# Side-chain chemistry at a nanobody interface with HicA

The site considered here on HicA, a toxin from an alphaproteobacterial toxin–antitoxin system, poses a problem of mixed chemistry. Lysines, aspartates and nonpolar groups lie close together across helices and loops, so a binder must cover surface without leaving buried charges unpartnered. All structures and binding effects described below are inferred by computation, not observed.

Target sequence: MDHRHRKVLHALFAHPVSGNINFTSVQHMLTELGADIDNRSGARIGVTLKGHTVVFHHAHKTLPVEEVLQVKKFLTDSGIDPADYPV

Starting nanobody: QVQLVESGGGLVQAGGSLRLSCAASGSISTEGTRGWYRQAPGKQRELVATISSDGGADYADSVKGRFTISRDNAKNTVYLQMNSLKPEDTAVYYCRHLYMEGVRQVKYWGQGTQVTVSS

Predicted starting complex, target first:
């Protein structure tokens, strides 16, 4: 995974939880992790990684904090540990 | 006190099989992902296999088709069936449990179990 996307992954897990993470950057990072991105109606984005599927809402440039937490849970349930992708 | 306890390691000839177990003690939730890592002397620790709470499994390319990860939720135990073992599989195998606790990703590691594959 390239260094830009490793930085995005680590930013998702930073303390305190950031409200300034760019949605498109997260999508690109997820794609590089092997996720399948399915654009749905109504600004919904389906993401499948390692057999897990979640739906996110792409209403704004940045992820709201509650969606950051949802992405963190999704990555954790998919077995993604930021320590495996050092920056 | 929550702990992961690995067992089933040992010495085996190339082509042989071993089954590793990772049992959770205490009240570890079955949510999240459990997996196996391995570390050979002088090498970085590497991911071997993961299994999610719903049974979704993923494998490193080097072990696909030879290793199978499975889980028994009733026993809160994860297994790694290792077939067609090669000398390069020689390592300490560690169990890791990864889950979300509130806003934080939390992980637990086991103590490790030695697997030695002789040629």
């Amino acid at each position: 995974m390239d260094h830009r996307h490793r930085k995005v992954l680590h930013a998702l897990f930073a303390h305190p939880v950031s409200g300034n993470i760019n949605f498109t950057s997260v999508q690109h990072m997820l794609t590089e992790l092997g996720a399948d991105i399915d654009n749905r109606s109504g600004a919904r984005i389906g993401v499948t990684l390692k057999g897990h599927t979640v739906v996110f809402h792409h209403a704004h440039k940045t992820l709201p904090v509650e969606e950051v937490l949802q992405v963190k849970k999704f990555l954790t349930d998919s077995g993604i540990d930021p320590a495996d992708y050092p920056v | 006190q929550v702990q992961l306890v690995e067992s089933g390691g040992g010495l085996v000839q190339a082509g042989g099989s071993l089954r590793l177990s990772c049992a959770a003690s205490g009240s570890i939730s079955t949510e999240g992902t459990r997996g196996w890592y391995r570390q050979a002397p002088g090498k970085q620790r590497e991911l071997v296999a993961t299994i999610s709470s719903d049974g979704g499994a993923d494998y490193a390319d080097s072990v696909k088709g030879r290793f199978t990860i499975s889980r028994d939720n009733a026993k809160n135990t994860v297994y790694l069936q290792m077939n067609s073992l090669k000398p390069e599989d020689t390592a300490v195998y560690y169990c890791r449990h990864l889950y979300m606790e509130g806003v934080r990703q939390v992980k637990y590691w086991g103590q490790g179990t030695q697997v030695t594959v002789s040629s």

Numbering is sequential along each chain rather than following an antibody scheme. Every swap is in the nanobody, and each variant is made from, and compared with, the best design so far.

## The acidic patch and the helical face

The Asp54Asn + Arg96Asp + Tyr99Phe variant should bind far less tightly than the starting design. No reliable pose emerges. Asp54 in CDR2 and Tyr99 in CDR3 only graze the target, whereas Arg96 in CDR3 forms a salt bridge with target Asp81. Charge reversal there plausibly causes repulsion, although it is not tested alone.

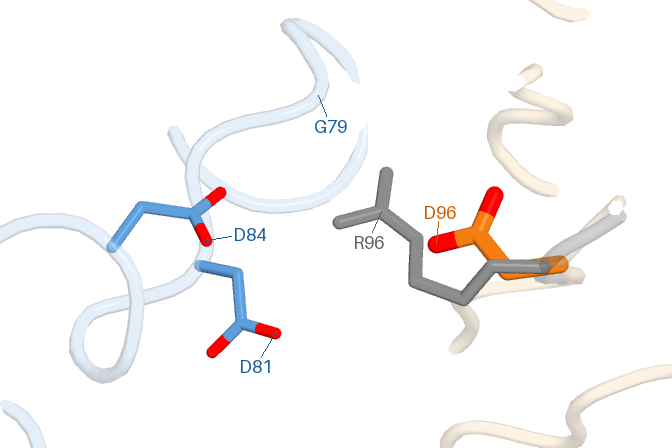
Arg96Asp near target Gly79, Asp81 and Asp84, overlaid on the earlier pose, with the old side chain gray, the new one orange and target residues blue. Dashes in these pictures mark polar contacts in a single prediction; the description keeps to bonds found in a majority of the models.

Calculations indicate that Thr33Ser + Arg104Glu + Gln105Met favors complex formation, and all three swaps are carried forward. In CDR3, Arg104 has no stable partner, but Glu104 hydrogen-bonds to target His15 and pairs with Lys72. Met105 trades glutamine's hydrogen bonds for nonpolar contact with target Thr76, while still touching Phe13. Ser33 in CDR1 keeps backbone hydrogen bonds to target Thr76 and Gly79. Better charge matching and packing may both contribute.

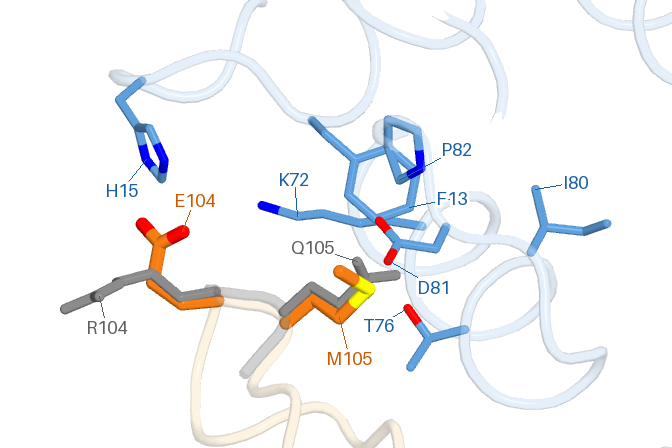
Gln105Met and Arg104Glu with target Phe13, His15, Lys72 and Thr76.

The predicted interface of Thr50Leu + Gly56Gln + Lys107His is much poorer than that of the best design so far. The complex cannot be placed with confidence. Both CDR2 swaps enlarge residues that skim target Lys50, and histidine at CDR3 position 107 is a short, mostly neutral replacement for the lysine paired with target Asp81.

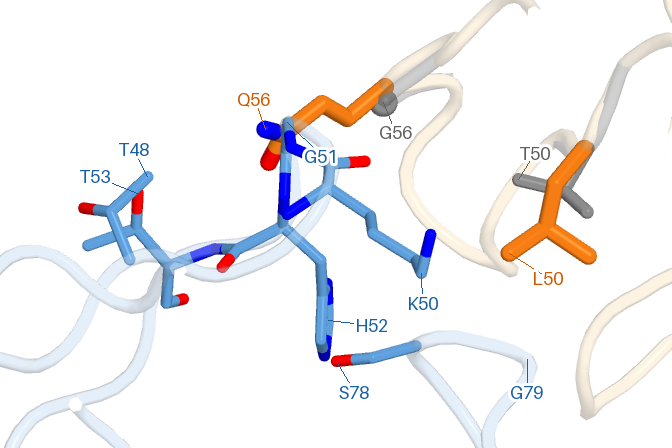
Thr50Leu and Gly56Gln near target Lys50, Gly51 and Ser78, overlaid on the earlier pose.

Arg96Pro + Tyr99Asp is flagged as probably far looser, again without a dependable pose. Arg96 by now bridges target Asp81 and Asp84 and hydrogen-bonds to the Gly79 backbone. Proline can do none of this and may distort the base of CDR3, while Asp99 brings a charge near target Thr76.

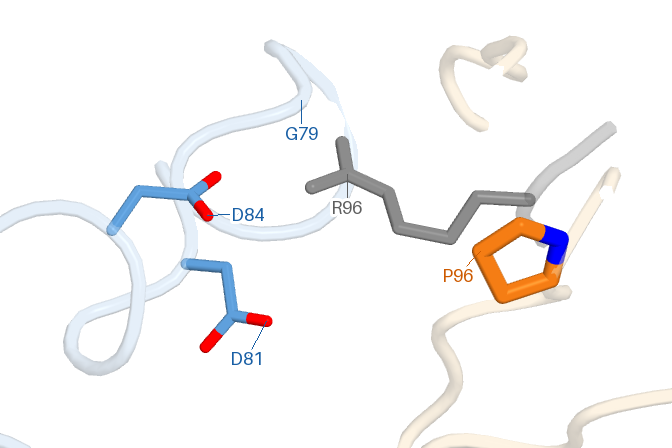
Arg96Pro with target Gly79, Asp81 and Asp84.

## The Lys50 loop and the base of CDR3

For Gly32Lys + Asp58Trp, modelled binding is much weaker. Trp58 in CDR2 still lies against target Lys50 but gives up aspartate's salt bridge. Lys32 in CDR1 finds no partner where glycine brushed target Asp77. The binder's Ser33 also loses a backbone hydrogen bond, and Arg96 its salt bridges, suggesting a disturbance that spreads.

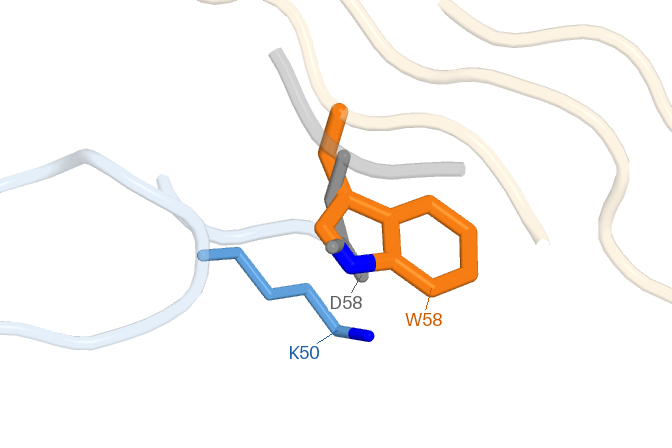
Asp58Trp beside target Lys50.

The Asp58Trp + Arg96Ser variant should bind about as well as the best design so far, and is not retained. Ser96 makes no lasting contact, but the binder's Glu31 gains a salt bridge to target Lys73, and Gly32 a backbone hydrogen bond to Asp77. These may compensate, so Arg96 appears dispensable in this setting. Since Trp58 is tolerated here, suspicion for the preceding loss falls on Lys32.

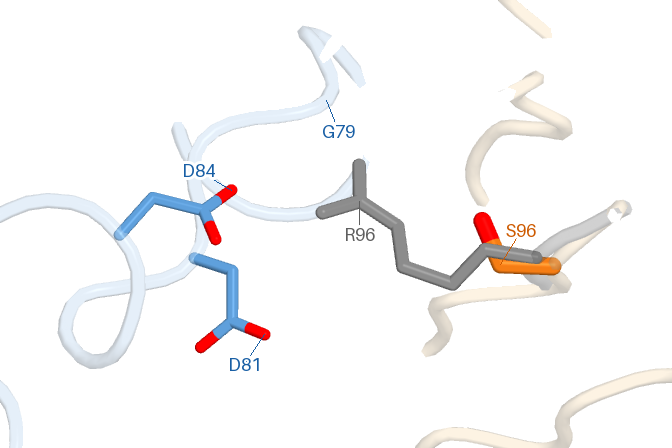
Arg96Ser with target Gly79, Asp81 and Asp84.

Calculations indicate that Gly56Glu + Leu98Pro strongly disfavors complex formation. No convincing pose is found. Leu98 in CDR3 normally covers target Gly79 and Asp81, and proline would shorten that reach and constrain the backbone. Glu56 may also crowd the target's Lys50–Gly51 loop.

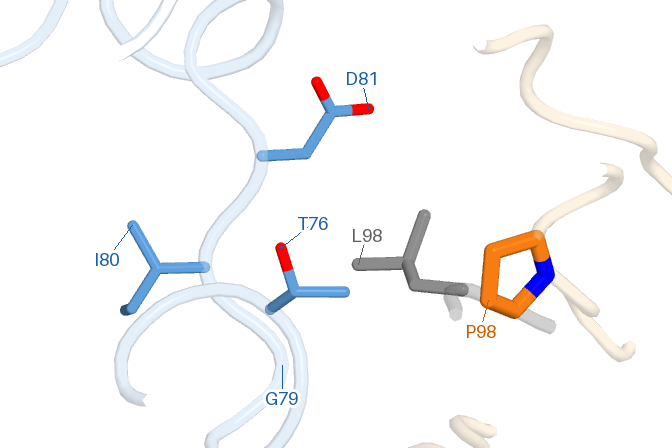
Leu98Pro near target Gly79 and Asp81, overlaid on the earlier pose.

## CDR1 and CDR3 along the target helix

The interface of Gly56Gln + Met100Asn is likely to be far worse. Gln56 reaches target Lys50. Met100 in CDR3 spans target Lys72, Lys73 and Thr76, whereas Asn100 lets go of Lys72 and hydrogen-bonds to Asp77 and the Lys73 backbone. The binder's Ser33 meanwhile loses its hold, so the new polar contacts apparently fail to repay those displaced.

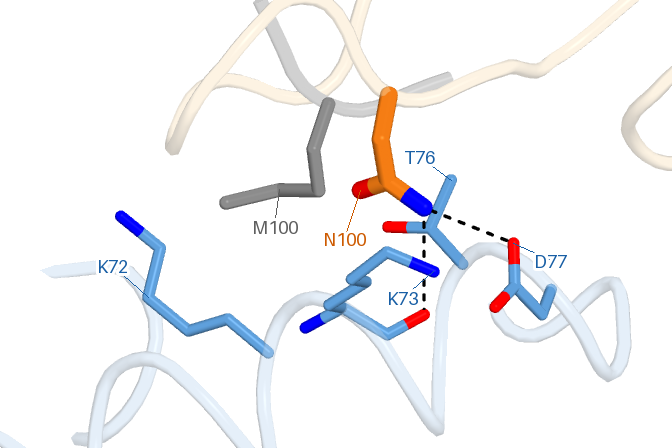
Met100Asn with target Lys72, Lys73, Thr76 and Asp77.

Gly32Arg + Met100Gln is expected to be much looser, and yields no trustworthy pose. Glutamine approximates methionine's length, but its amide is less suited to the hydrocarbon stems of the target's lysines. Arginine also adds considerable bulk beside target Asp77.

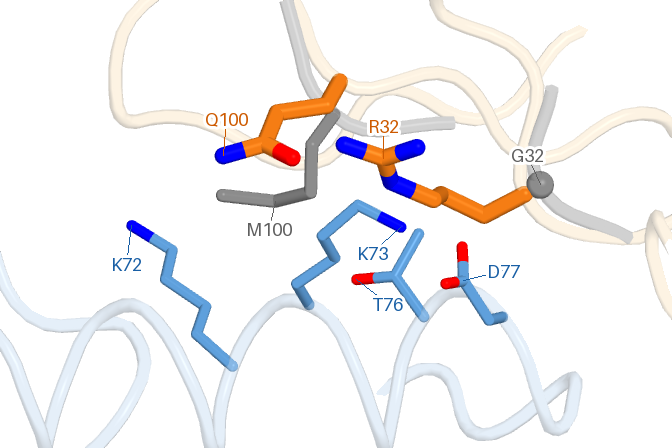
Met100Gln and Gly32Arg near target Lys72, Lys73, Thr76 and Asp77, overlaid on the earlier pose.

With Gly32Ile + Val103Ala, predicted binding is far weaker. The nanobody adopts a different pose, with Ile32 against target Leu69, Gln70 and Lys73. Val103 in CDR3 had touched target Leu69 and bonded through its backbone to Lys72, but Ala103 lies along Thr53 to Val55. Added bulk or lost packing could each unsettle the original arrangement.

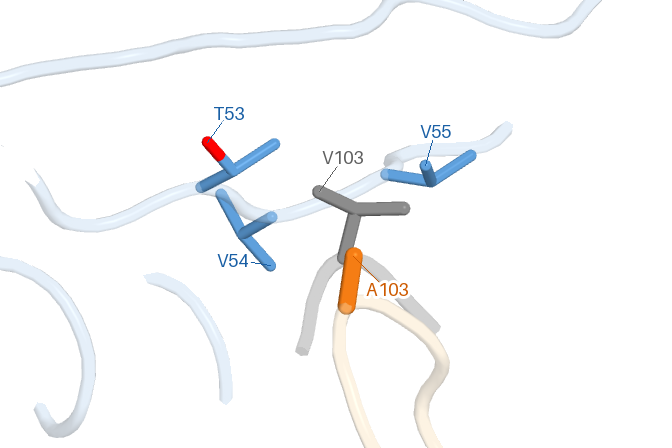
Val103Ala with target Thr53, Val54 and Val55, the old binder overlaid on the new pose.

## The His52 region and the charged side chains of CDR3

The Ser52Arg + Ala57Thr variant should bind more tightly, and both CDR2 swaps are carried forward. The binder's Ser52 only rests against target His52. Arginine keeps that contact, extends to Asp77 and hydrogen-bonds to the Lys50 backbone, although the binder's Asp54 loses a bond to His52. Thr57 has no persistent contact, making arginine's reach the likelier explanation.

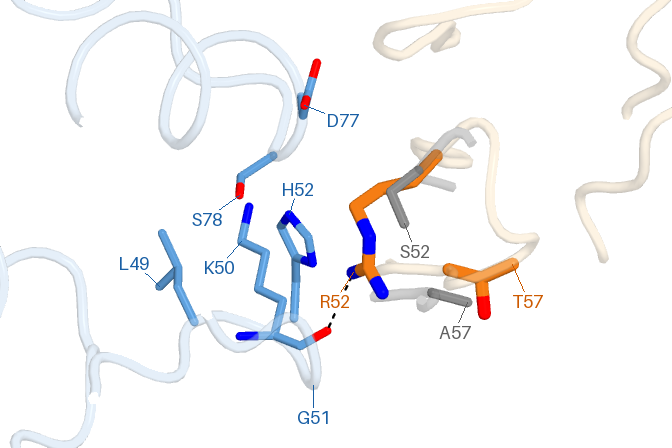
Ser52Arg and Ala57Thr with target Lys50, His52 and Asp77.

Calculations indicate that Met100Val + Glu104Gln disfavors complex formation. Val100 still meets target Lys73 and Thr76 but falls short of Lys72. Gln104 keeps the hydrogen bond to target His15 but cannot form the Lys72 salt bridge. Losing both holds on this lysine seems to outweigh new contacts between framework Tyr37 and target Asp84.

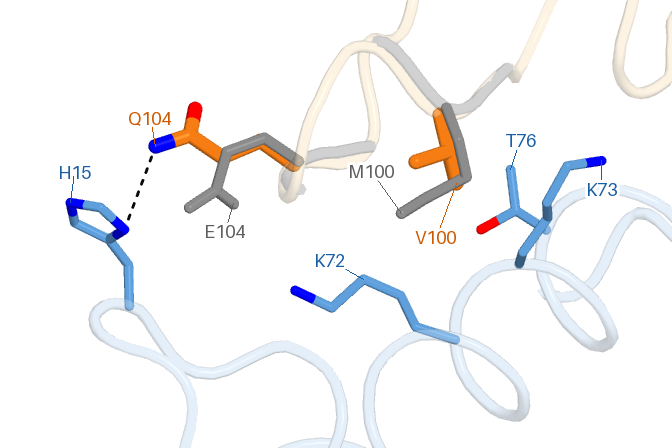
Met100Val and Glu104Gln with target His15, Lys72, Lys73 and Thr76.

The predicted interface of Glu104Gln + Lys107Asp is much worse. No pose is well supported. Besides removing the charge that partners target Lys72, the swaps set an aspartate opposite target Asp81, presumably turning attraction into repulsion.

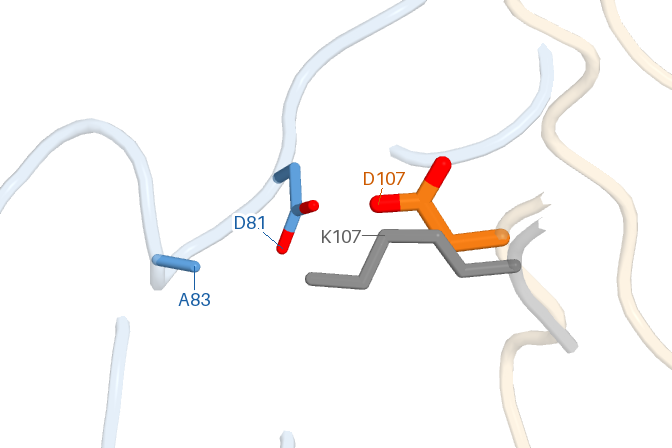
Lys107Asp with target Asp81 and Ala83.

Ser33Ala + Arg96Tyr is flagged as probably far looser. The pose changes, bringing Ala33 to target Ala83 and Asp84, and Tyr96 to Pro86. The swaps remove a hydroxyl suited to the target's Thr76 and Gly79 backbone, along with the charge that pairs with its aspartates, and may thereby release the original alignment.

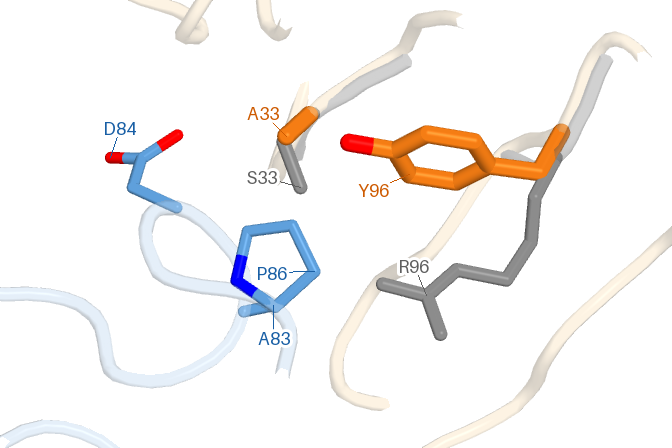
Ser33Ala and Arg96Tyr with target Ala83, Asp84 and Pro86, the old binder overlaid on the new pose.

## CDR2 and the end of CDR3

For Arg52Lys + Asp58Glu, computed binding is much weaker, although both charges are conserved. Glu58 retains the salt bridge to target Lys50. Lys52 still touches target His52 and Asp77 but lacks arginine's hydrogen bond to the Lys50 backbone. Side-chain geometry may matter, but the contacts scarcely explain so large a loss.

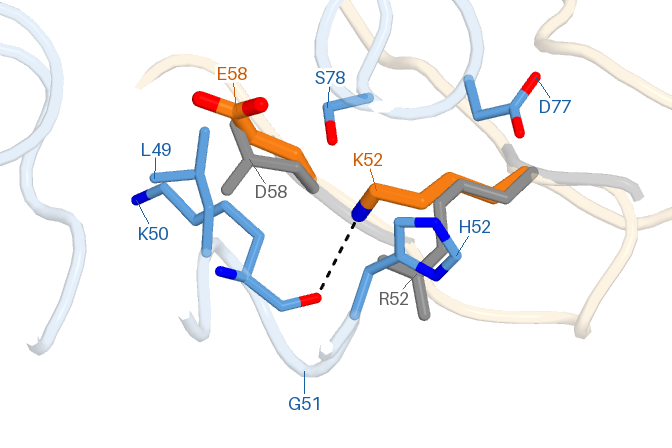
Arg52Lys and Asp58Glu with target Lys50, His52 and Asp77.

The Asp58Tyr + Lys107Arg variant should bind more tightly, and becomes the best design so far. Tyr58 forgoes the salt bridge but offers target Lys50 an aromatic face, while Arg107 preserves the pairing with Asp81. The binder's Leu98, Val103 and Met105 gain contacts with target Asp81, Val17 and Pro82, respectively, suggesting a more closely seated CDR3.

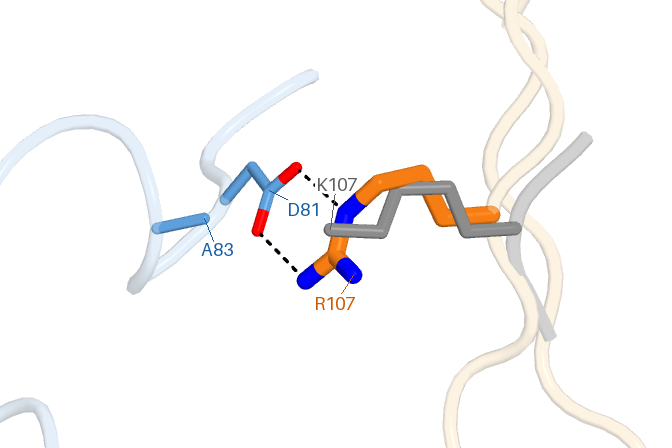
Lys107Arg with target Asp81 and Ala83.

Calculations indicate that Gly32His + Tyr58Trp strongly disfavors complex formation. Trp58 maintains contact with target Lys50, while His32 finds no partner. The binder's Ser33 loses its bond to the target's Thr76 backbone, and Glu104 its salt bridge to Lys72. The resemblance to the Gly32Lys variant suggests crowding in CDR1, though both also carry Trp58.

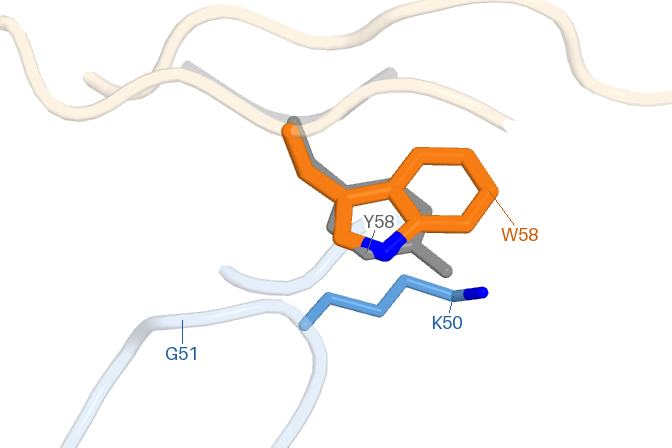
Tyr58Trp with target Lys50 and Gly51.

The interface of Arg52Asp + Met105Ile is likely to be far poorer. Asp52 hydrogen-bonds to target His52, as arginine now does, but loses contact with Asp77, whose charge it shares. Branched Ile105 keeps target Phe13 and Thr76 but exchanges Pro82 for Asp81, and the binder's Glu104 parts from Lys72. Charge and shape may both be at fault.

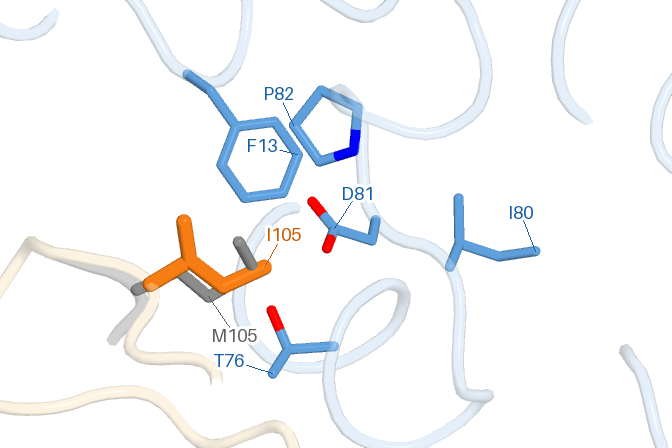
Met105Ile with target Phe13, Thr76, Asp81 and Pro82.

Arg52Gln + Tyr58Phe + Arg107Ile is predicted to bind more loosely. Gln52 leaves target Asp77 and bonds to the Lys50 and Ser78 backbone, while Phe58 stays against Lys50. Ile107 touches target Asp81 without balancing its charge, and the binder's Arg96 also disengages from it. Leaving that carboxylate without its partners is a plausible cost.

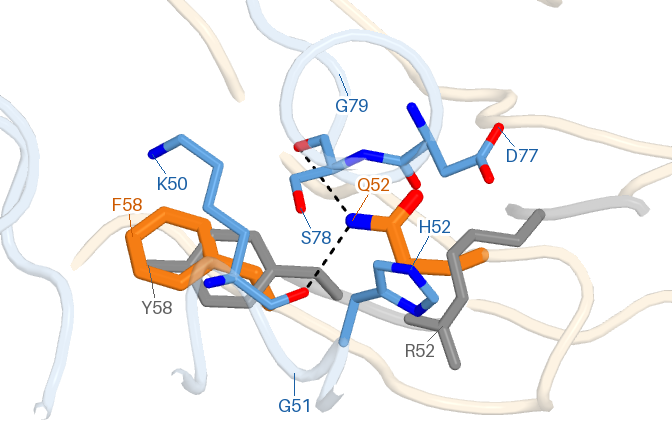
Arg52Gln and Tyr58Phe with target Lys50, His52, Asp77 and Ser78.

## The assembled interface

The best design overall carries Thr33Ser + Ser52Arg + Ala57Thr + Asp58Tyr + Arg104Glu + Gln105Met + Lys107Arg. Its interface is modelled with confidence, and it is predicted to bind far better than the starting nanobody.

Final nanobody: QVQLVESGGGLVQAGGSLRLSCAASGSISTEGSRGWYRQAPGKQRELVATIRSDGGTYYADSVKGRFTISRDNAKNTVYLQMNSLKPEDTAVYYCRHLYMEGVEMVRYWGQGTQVTVSS

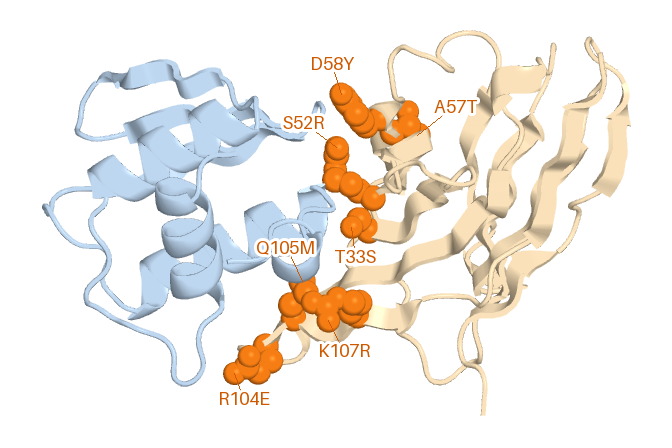
The final complex, with the target pale blue, the binder pale orange and side chains that differ from the start as orange spheres.

Because swaps are tested in groups, individual preferences remain inferences. The predictions favor a CDR3 that matches local charge, with Glu104 facing target His15 and Lys72, and Arg107 and Arg96 facing the acidic patch around Asp81, although Ser96 is tolerated in one setting. They also favor nonpolar cover: Leu98 over target Gly79, Met100 across Lys72, Lys73 and Thr76, Val103 at Val17 and Leu69, and Met105 between Phe13 and Pro82. Outside CDR3, they favor a small hydroxyl at binder position 33 for the target's backbone, arginine at 52 to span target His52 and Asp77, and tyrosine at 58 against target Lys50.

The predictions argue against acidic residues facing the target's aspartates, proline at binder positions 96 or 98, and shorter or polar replacements for Met100. The binder's Gly32 and Gly56 are best left alone, since every variant that enlarges either is predicted to bind far more weakly.